# Fitting a helical minibinder to a KOW domain protein

A surface that mixes greasy side chains with exposed polar groups asks two things of a binder. It has to cover the hydrophobic parts, and it has to offer hydrogen bonds to the polar atoms that lose their water along the way. The site on this KOW domain-containing protein from Burkholderiaceae poses that problem across strands, loops and a short stretch of helix.

Target sequence: MASKSGDEVKVGDTLIVGFNGGIAQVKALRPYQGQLLELMGEGTQIASFHGTPAEMTLCAKSVFNVA

Starting design, a 79-residue helical minibinder: MSVVDQTKAALRERRKTASPADKKRVDDVIKALDRNEKKMSPKDKKLLRGLLDELRNKPESFSVILSDLADLLKFIAAQ

Predicted starting complex, target first:
């Protein structure tokens, strides 16, 4: 199991998440341009996932576990 | 009504038609709002107000706004 910051996550990575049964594979990424950008840091992304309509902001200052 | 109470009400309304994944995330955010309300600075409340406005005005962005709420509350909790 590897760790990545939110800006290092790539399409196809499988993330350990708190929804969708605990894991979700990244389907697409787009730049975060929301109100919390300064707080979250440059390079923050929004992920969509296979198999769920849920989306998640991948904060550049946060660490994500990649399966 | 406080911005926290307004946010919880908007989340509860949106929860009614949310995906199972987002229903759980709503419940977790509501708990975090309750847990952290007393720690919120004026700056925190201004950010929360901004996210509440998005929640009301951008229904198609619900899942992202929900994620942003969770992140804001994590930053508040870490203070």
């Amino acid at each position: 199991m590897a760790s990545k910051s939110g800006d290092e996550v790539k399409v196809g990575d499988t993330l350990i998440v708190g929804f969708n049964g605990g894991i979700a594979q990244v389907k697409a990424l787009r730049p975060y341009q929301g109100q919390l950008l300064e707080l979250m840091g440059e390079g923050t992304q929004i992920a969509s996932f296979h198999g769920t309509p849920a989306e998640m902001t991948l904060c550049a200052k946060s660490v994500f576990n990649v399966a | 009504m406080s911005v926290v109470d307004q946010t919880k009400a908007a989340l509860r309304e949106r929860r009614k038609t949310a995906s199972p994944a987002d229903k759980k995330r709503v419940d977790d955010v509501i708990k975090a709002l309750d847990r952290n309300e007393k720690k919120m600075s004026p700056k925190d409340k201004k950010l929360l107000r901004g996210l509440l406005d998005e929640l009301r005005n951008k229904p198609e962005s619900f899942s992202v706004i929900l994620s942003d709420l969770a992140d804001l509350l994590k930053f508040i909790a870490a203070q």

All structures and effects described here are predictions from a structural model, plausible but not measured. Each variant applies substitutions, chosen by a script, to the best design so far.

## A21T + S63H + S67I

A21T + S63H + S67I is expected to be a much weaker binder than the starting design. Originally, binder A21 rests against target F19, while S63 and S67 on helix 4 hydrogen-bond to the target backbone at E55 and T57. The variant cannot be placed reliably on the target. Larger side chains may not fit where the serines approach that backbone, though no substitution can be blamed individually.

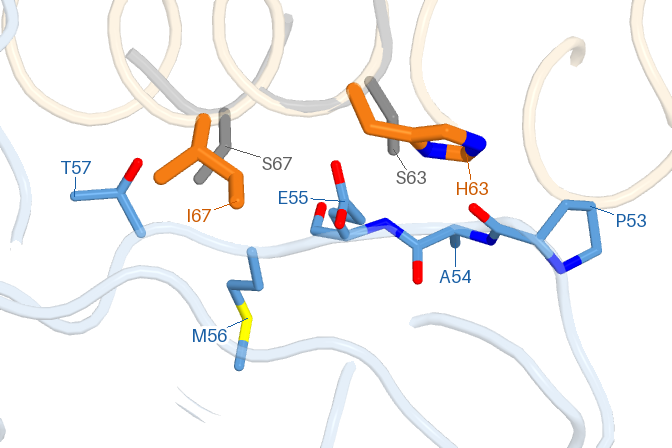
S67I and S63H, laid onto the earlier design's pose near target P53, A54, E55, M56 and T57, with old side chains gray, new ones orange and target residues blue. Only one of the repeated predictions is pictured each time, with dashes for its possible hydrogen bonds; the discussion ignores those that don't recur across predictions.

## V29I + L47K + S61N

V29I + L47K + S61N is a far poorer predicted binder, so the starting design stays. Of the original residues, only L47 has a steady target partner, L36. With no dependable binding arrangement for the variant, the contacts cannot show which change does the damage.

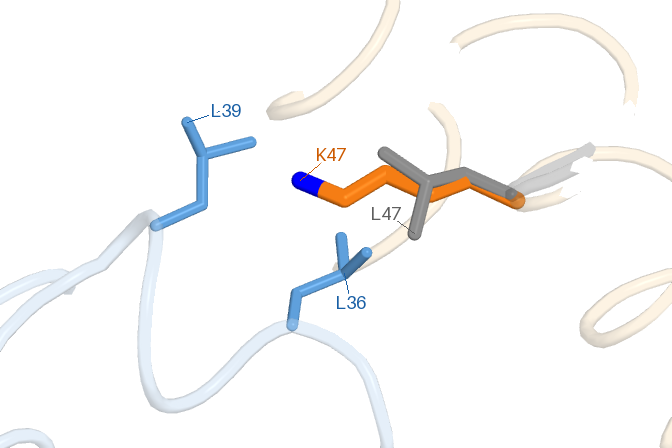
L47K, laid onto the earlier design's pose beside target L36 and L39.

## D44F

D44F is expected to enhance affinity, and it becomes the best design so far. The aspartate on helix 3 has no lasting contact with the target, whereas the phenylalanine just brushes target L39. A nonpolar ring is a more natural neighbor for leucine than a carboxylate is, although so light a contact may be only part of the explanation.

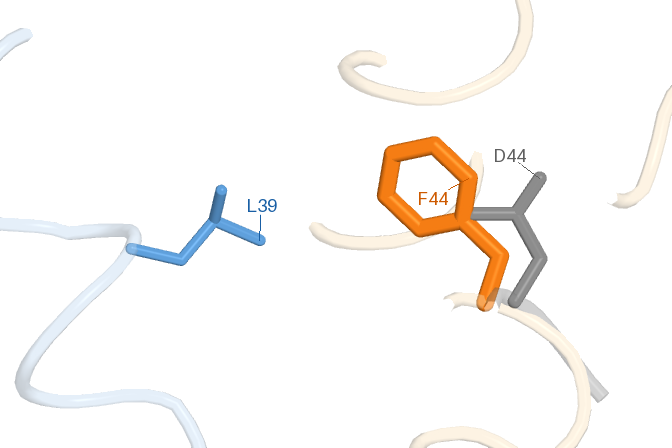
D44F beside target L39.

## T7V + L47K + D71E

With T7V + L47K + D71E, the modelled interaction gets stronger, and all three substitutions are carried forward. Binder D71 lies against target M40. Glutamate, one methylene longer, keeps that contact, reaches target C59 and hydrogen-bonds to target S62. K47 retains the leucine's contact with target L36 and adds L39, plausibly through the hydrocarbon part of its side chain. Position 7 stays off the interface.

Elsewhere, binder R25, L51 and S67 settle against target F19, Q35 and T57, respectively. The reach of E71 is an attractive explanation, but this variant does not isolate it.

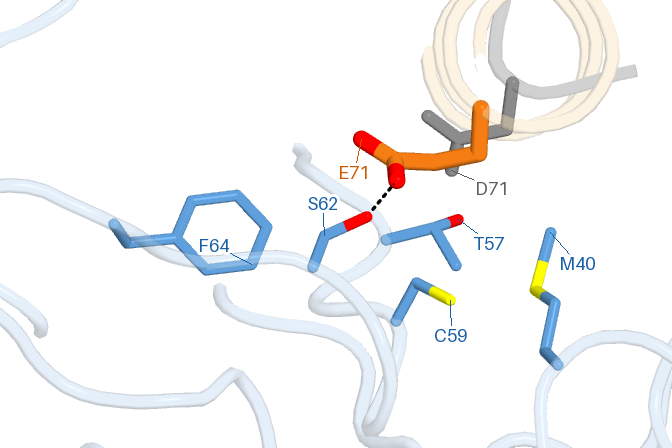
D71E among target M40, T57, C59, S62 and F64.

## A21W + S67Q + L72A

A21W + S67Q + L72A is expected to reduce affinity sharply and is set aside. Beforehand, binder A21 meets target F19, S67 fits against target M56 and T57, and L72 grazes target L36 and L39. No convincing complex emerges afterward. Enlarging two small interface residues may cause crowding, and trimming L72 could loosen the binder's own packing.

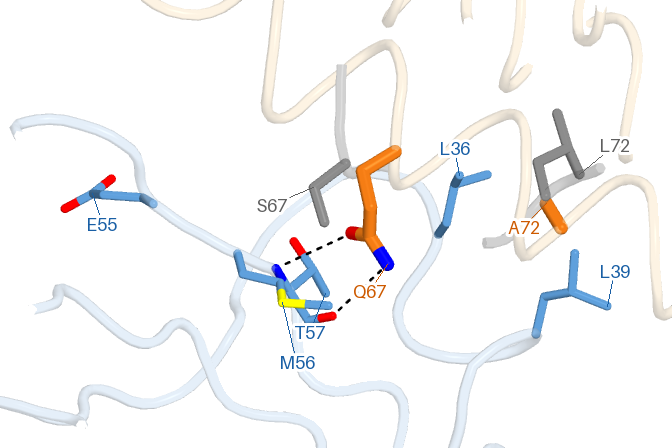
S67Q and L72A with target L36, L39, E55, M56 and T57.

## R25K + D68Q + E71D

R25K + D68Q + E71D is a much poorer predicted binder and is dropped. These changes look conservative, yet each alters a hydrogen-bonding residue: R25 bonds to the backbone of target E55, D68 to target Y32 and T57, and E71 to target S62. The variant's position on the target is uncertain. Hydrogen bonds depend on distance and angle, so similar chemistry may not make up for different geometry.

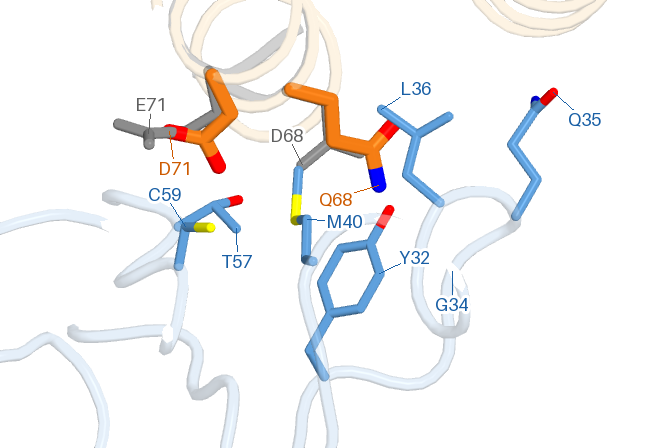
D68Q and E71D, laid onto the earlier design's pose near target Y32, G34, Q35, L36, M40, T57 and C59.

## R25M + D28N + K47L

The modelled interaction gets weaker with R25M + D28N + K47L, which is not kept. M25 loses both the arginine's contact with target F19 and its hydrogen bond to the target E55 backbone, which a methionine side chain cannot donate. L47 only skims target Q35, L36 and L39, and position 28 has no steady partner either way. Binder F44 now sits more firmly on target L39, apparently without offsetting the losses.

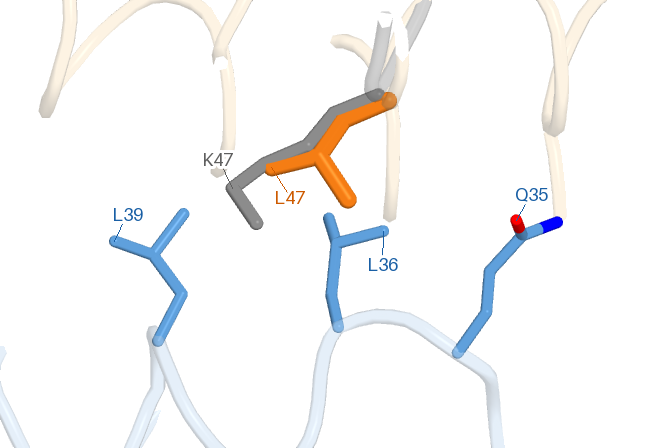
K47L beside target Q35, L36 and L39.

## S41K

S41K leaves predicted affinity about the same and is not adopted. Neither serine nor lysine in this binder loop engages the target consistently, so the added charge probably faces solvent.

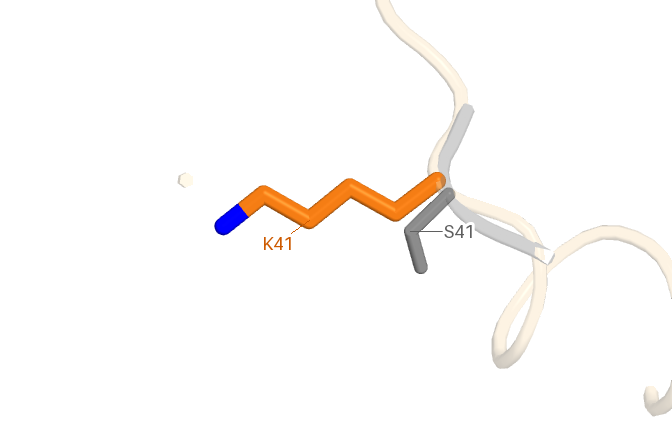
S41K, with no target residue close enough to draw.

## K47F

K47F is a comparable predicted binder, so K47 stays. Phenylalanine covers target L36 and L39, just as lysine does. That such different residues serve equally well suggests that the position supplies nonpolar surface and does not need a positive charge.

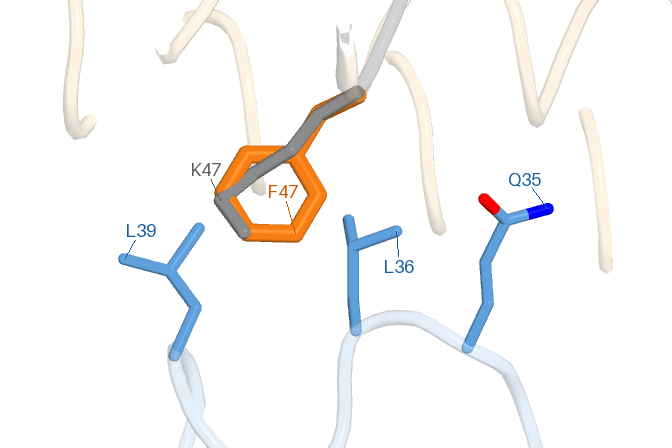
K47F beside target Q35, L36 and L39.

## E71A

E71A is expected to reduce affinity greatly, and the glutamate is retained. Alanine hardly reaches target M40 and gives up both the contact with target C59 and the hydrogen bond to target S62. Binder K47 also loses target L39, while binder D68 picks up target L36. As a lone substitution, this shows that the prediction depends heavily on the side chain at position 71.

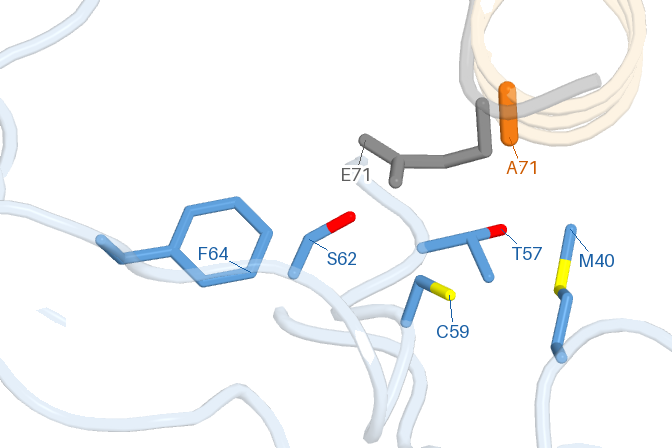
E71A among target M40, T57, C59, S62 and F64.

## Q6E + S61M + L69I

Q6E + S61M + L69I is expected to be a stronger binder and becomes the best design so far. Positions 6 and 69 make no regular target contact before or after. In a binder loop, M61 lightly touches target R30, where serine has no steady partner. The contacts do little to explain this gain, and the credit belongs to the set.

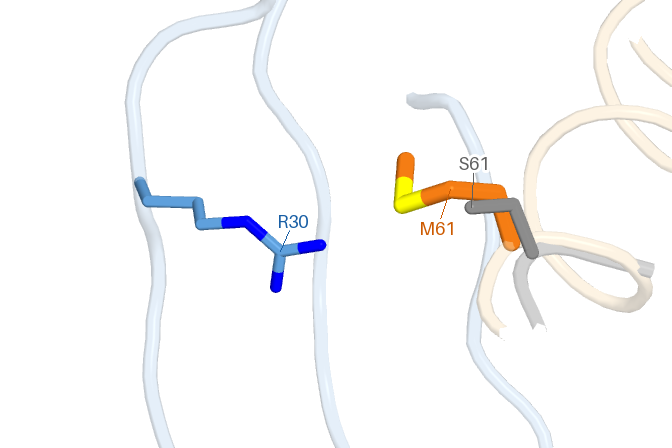
S61M beside target R30.

## P20K + R56K + I69L

P20K + R56K + I69L is a poorer predicted binder and is discarded. None of these positions holds a target contact in either design, so the interface offers no direct explanation. An effect on the binder's own shape is possible.

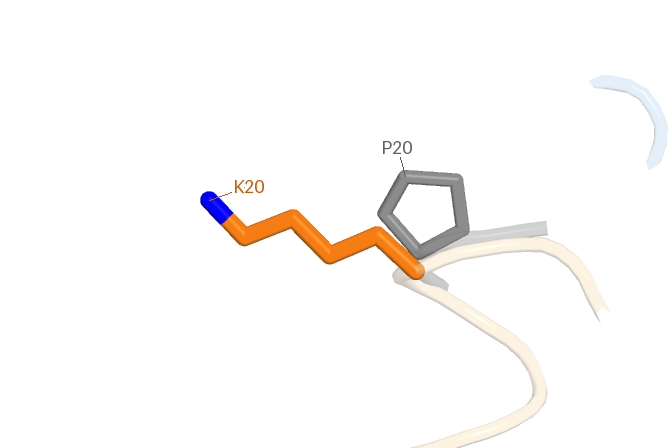
P20K, with no target residue close enough to draw.

## D68I

With D68I, the modelled interaction gets far weaker, so aspartate stays. Binder D68 hydrogen-bonds to target Y32 and T57 while nestling against Y32 and M40. With isoleucine, the binder has no well-defined place on the target. A branched hydrocarbon cannot accept hydrogen bonds, and it would probably leave those polar partners covered but unsatisfied.

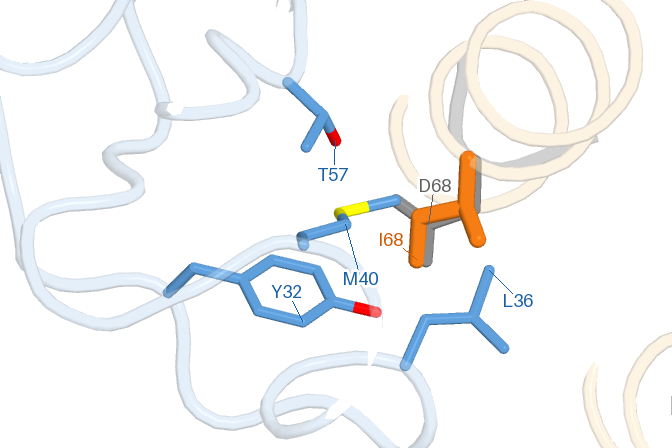
D68I, laid onto the earlier design's pose near target Y32, L36, M40 and T57.

## S41K

S41K, now on the design carrying Q6E + S61M + L69I, leaves the modelled interaction essentially unchanged. Again, neither side chain has a steady target partner, which fits a tolerant loop position. The serine remains.

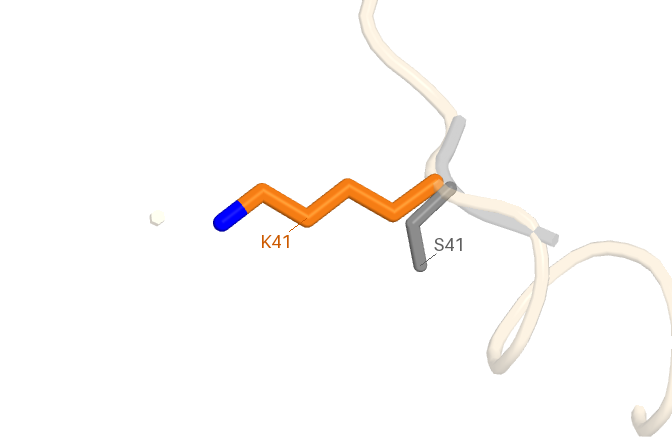
S41K, with no target residue near enough to be shown.

## A21L + V64T + E71I

A21L + V64T + E71I is expected to be a much weaker binder and is not carried forward. Locally, much looks reasonable. L21 adds target A54 to its contact with target F19, and T64 stays against target I46 while trading a packing contact with target E55 for a hydrogen bond. I71 touches target M40, T57 and C59.

However, the hydrogen bond to target S62 disappears, and binder E54, S67 and F75 lose their close fit against target Q35, T57 and M40, respectively. These losses may outweigh the new contacts, though the substitutions cannot be separated.

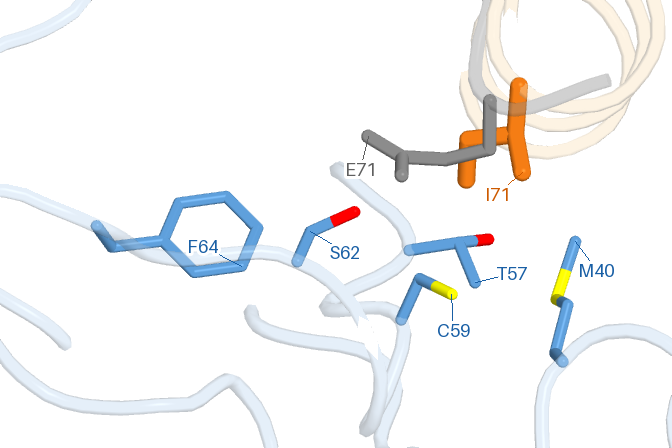
E71I among target M40, T57, C59, S62 and F64.

## F44W + E54D + E71Q

F44W + E54D + E71Q is expected to bind about as well as the best design so far, which stays in place. Q71 preserves the glutamate's contacts with target M40 and C59 and its hydrogen bond to target S62, suggesting that a neutral amide can do the same job. W44 leans more fully on target L39, while the shorter D54 still bonds to target Q35 but no longer lies against it. Binder K47 loses target L36 and binder F75 loses target K61, so gains and losses may cancel.

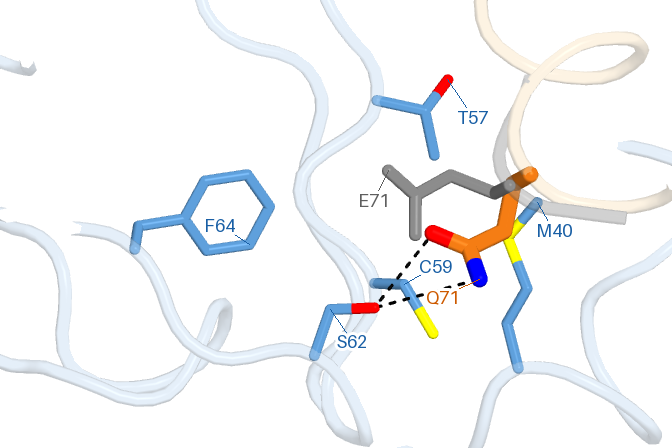
E71Q among target M40, T57, C59, S62 and F64.

## G50F + L51F + E71P

G50F + L51F + E71P is a far poorer predicted binder and is set aside. Before the change, the backbone of binder G50 hydrogen-bonds to target Q35, L51 contacts target Q35 and L36, and E71 bonds to target S62. The variant yields no trustworthy complex. The new rings may crowd the close approach of helix 3, while proline lacks a polar tip and tends to disrupt helices.

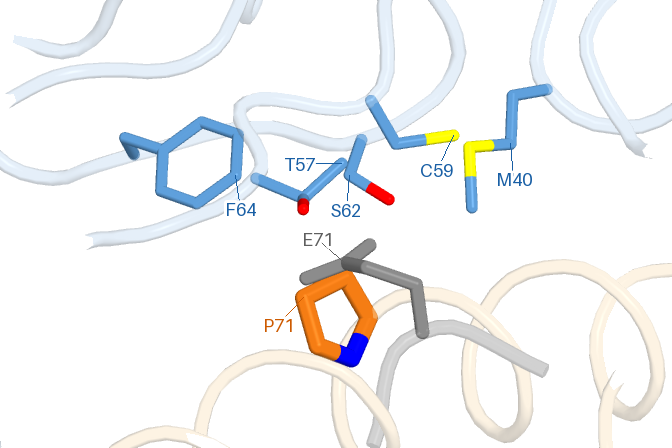
E71P among target M40, T57, C59, S62 and F64.

## E71F

E71F is expected to reduce affinity by a large margin and is not kept. The ring contacts target L39, M40 and C59 but cannot replace the hydrogen bond to target S62. Binder K47, S67 and D68 also lose packing against target L36, T57 and M40, respectively. Hydrophobic bulk alone appears insufficient here, and it may disturb the neighboring fit.

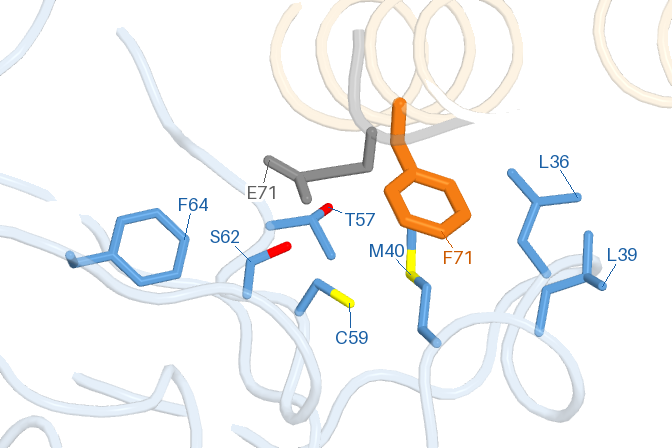
E71F among target L36, L39, M40, T57, C59, S62 and F64.

## The resulting design

The best design overall carries Q6E + T7V + D44F + L47K + S61M + L69I + D71E. It is expected to be a much stronger binder than the starting design, and its interface is predicted with confidence.

Final sequence: MSVVDEVKAALRERRKTASPADKKRVDDVIKALDRNEKKMSPKFKKKLRGLLDELRNKPEMFSVILSDIAELLKFIAAQ

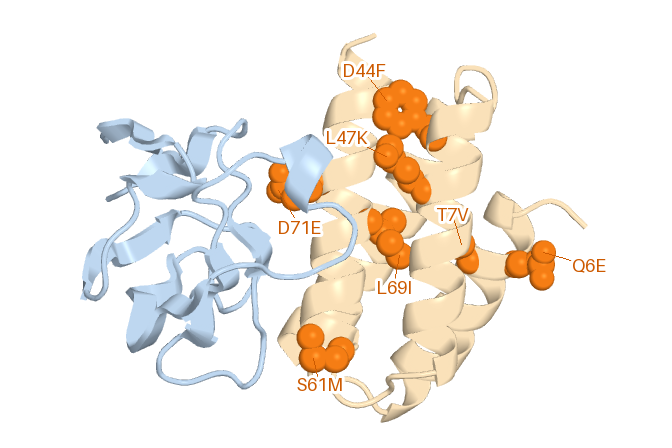
The whole final complex, with the target pale blue, the binder pale orange and side chains that differ from the start as orange spheres.

## What this target wants from a binder

The predictions favor an interface centered on helix 4, with polar side chains that both pack and form hydrogen bonds. At binder position 68, they favor aspartate, facing target Y32 and T57. At position 71, they favor a side chain long enough to lie along target M40 and C59 and bond to target S62. Glutamate does this, and glutamine appears able to. Small residues at binder positions 21, 63 and 67 look safest, with the serines bonding to the target backbone, although that evidence comes only from combined substitutions.

Around this center, the modelled binder covers target L36 and L39 with lysine or phenylalanine at position 47, and an aromatic residue at 44 is preferred to aspartate. Binder R25 links target F19 with the E55 backbone. Binder G50, L51 and E54 gather around target Q35, V64 meets target I46, and F75, which is never varied, spans target L39, M40, C59 and K61.

The predictions argue against purely nonpolar residues at positions 68 and 71 and, more tentatively, against replacing R25 or adding bulk where small residues approach the target. They favor extending nonpolar coverage near the target's leucines while keeping the central hydrogen bonds intact.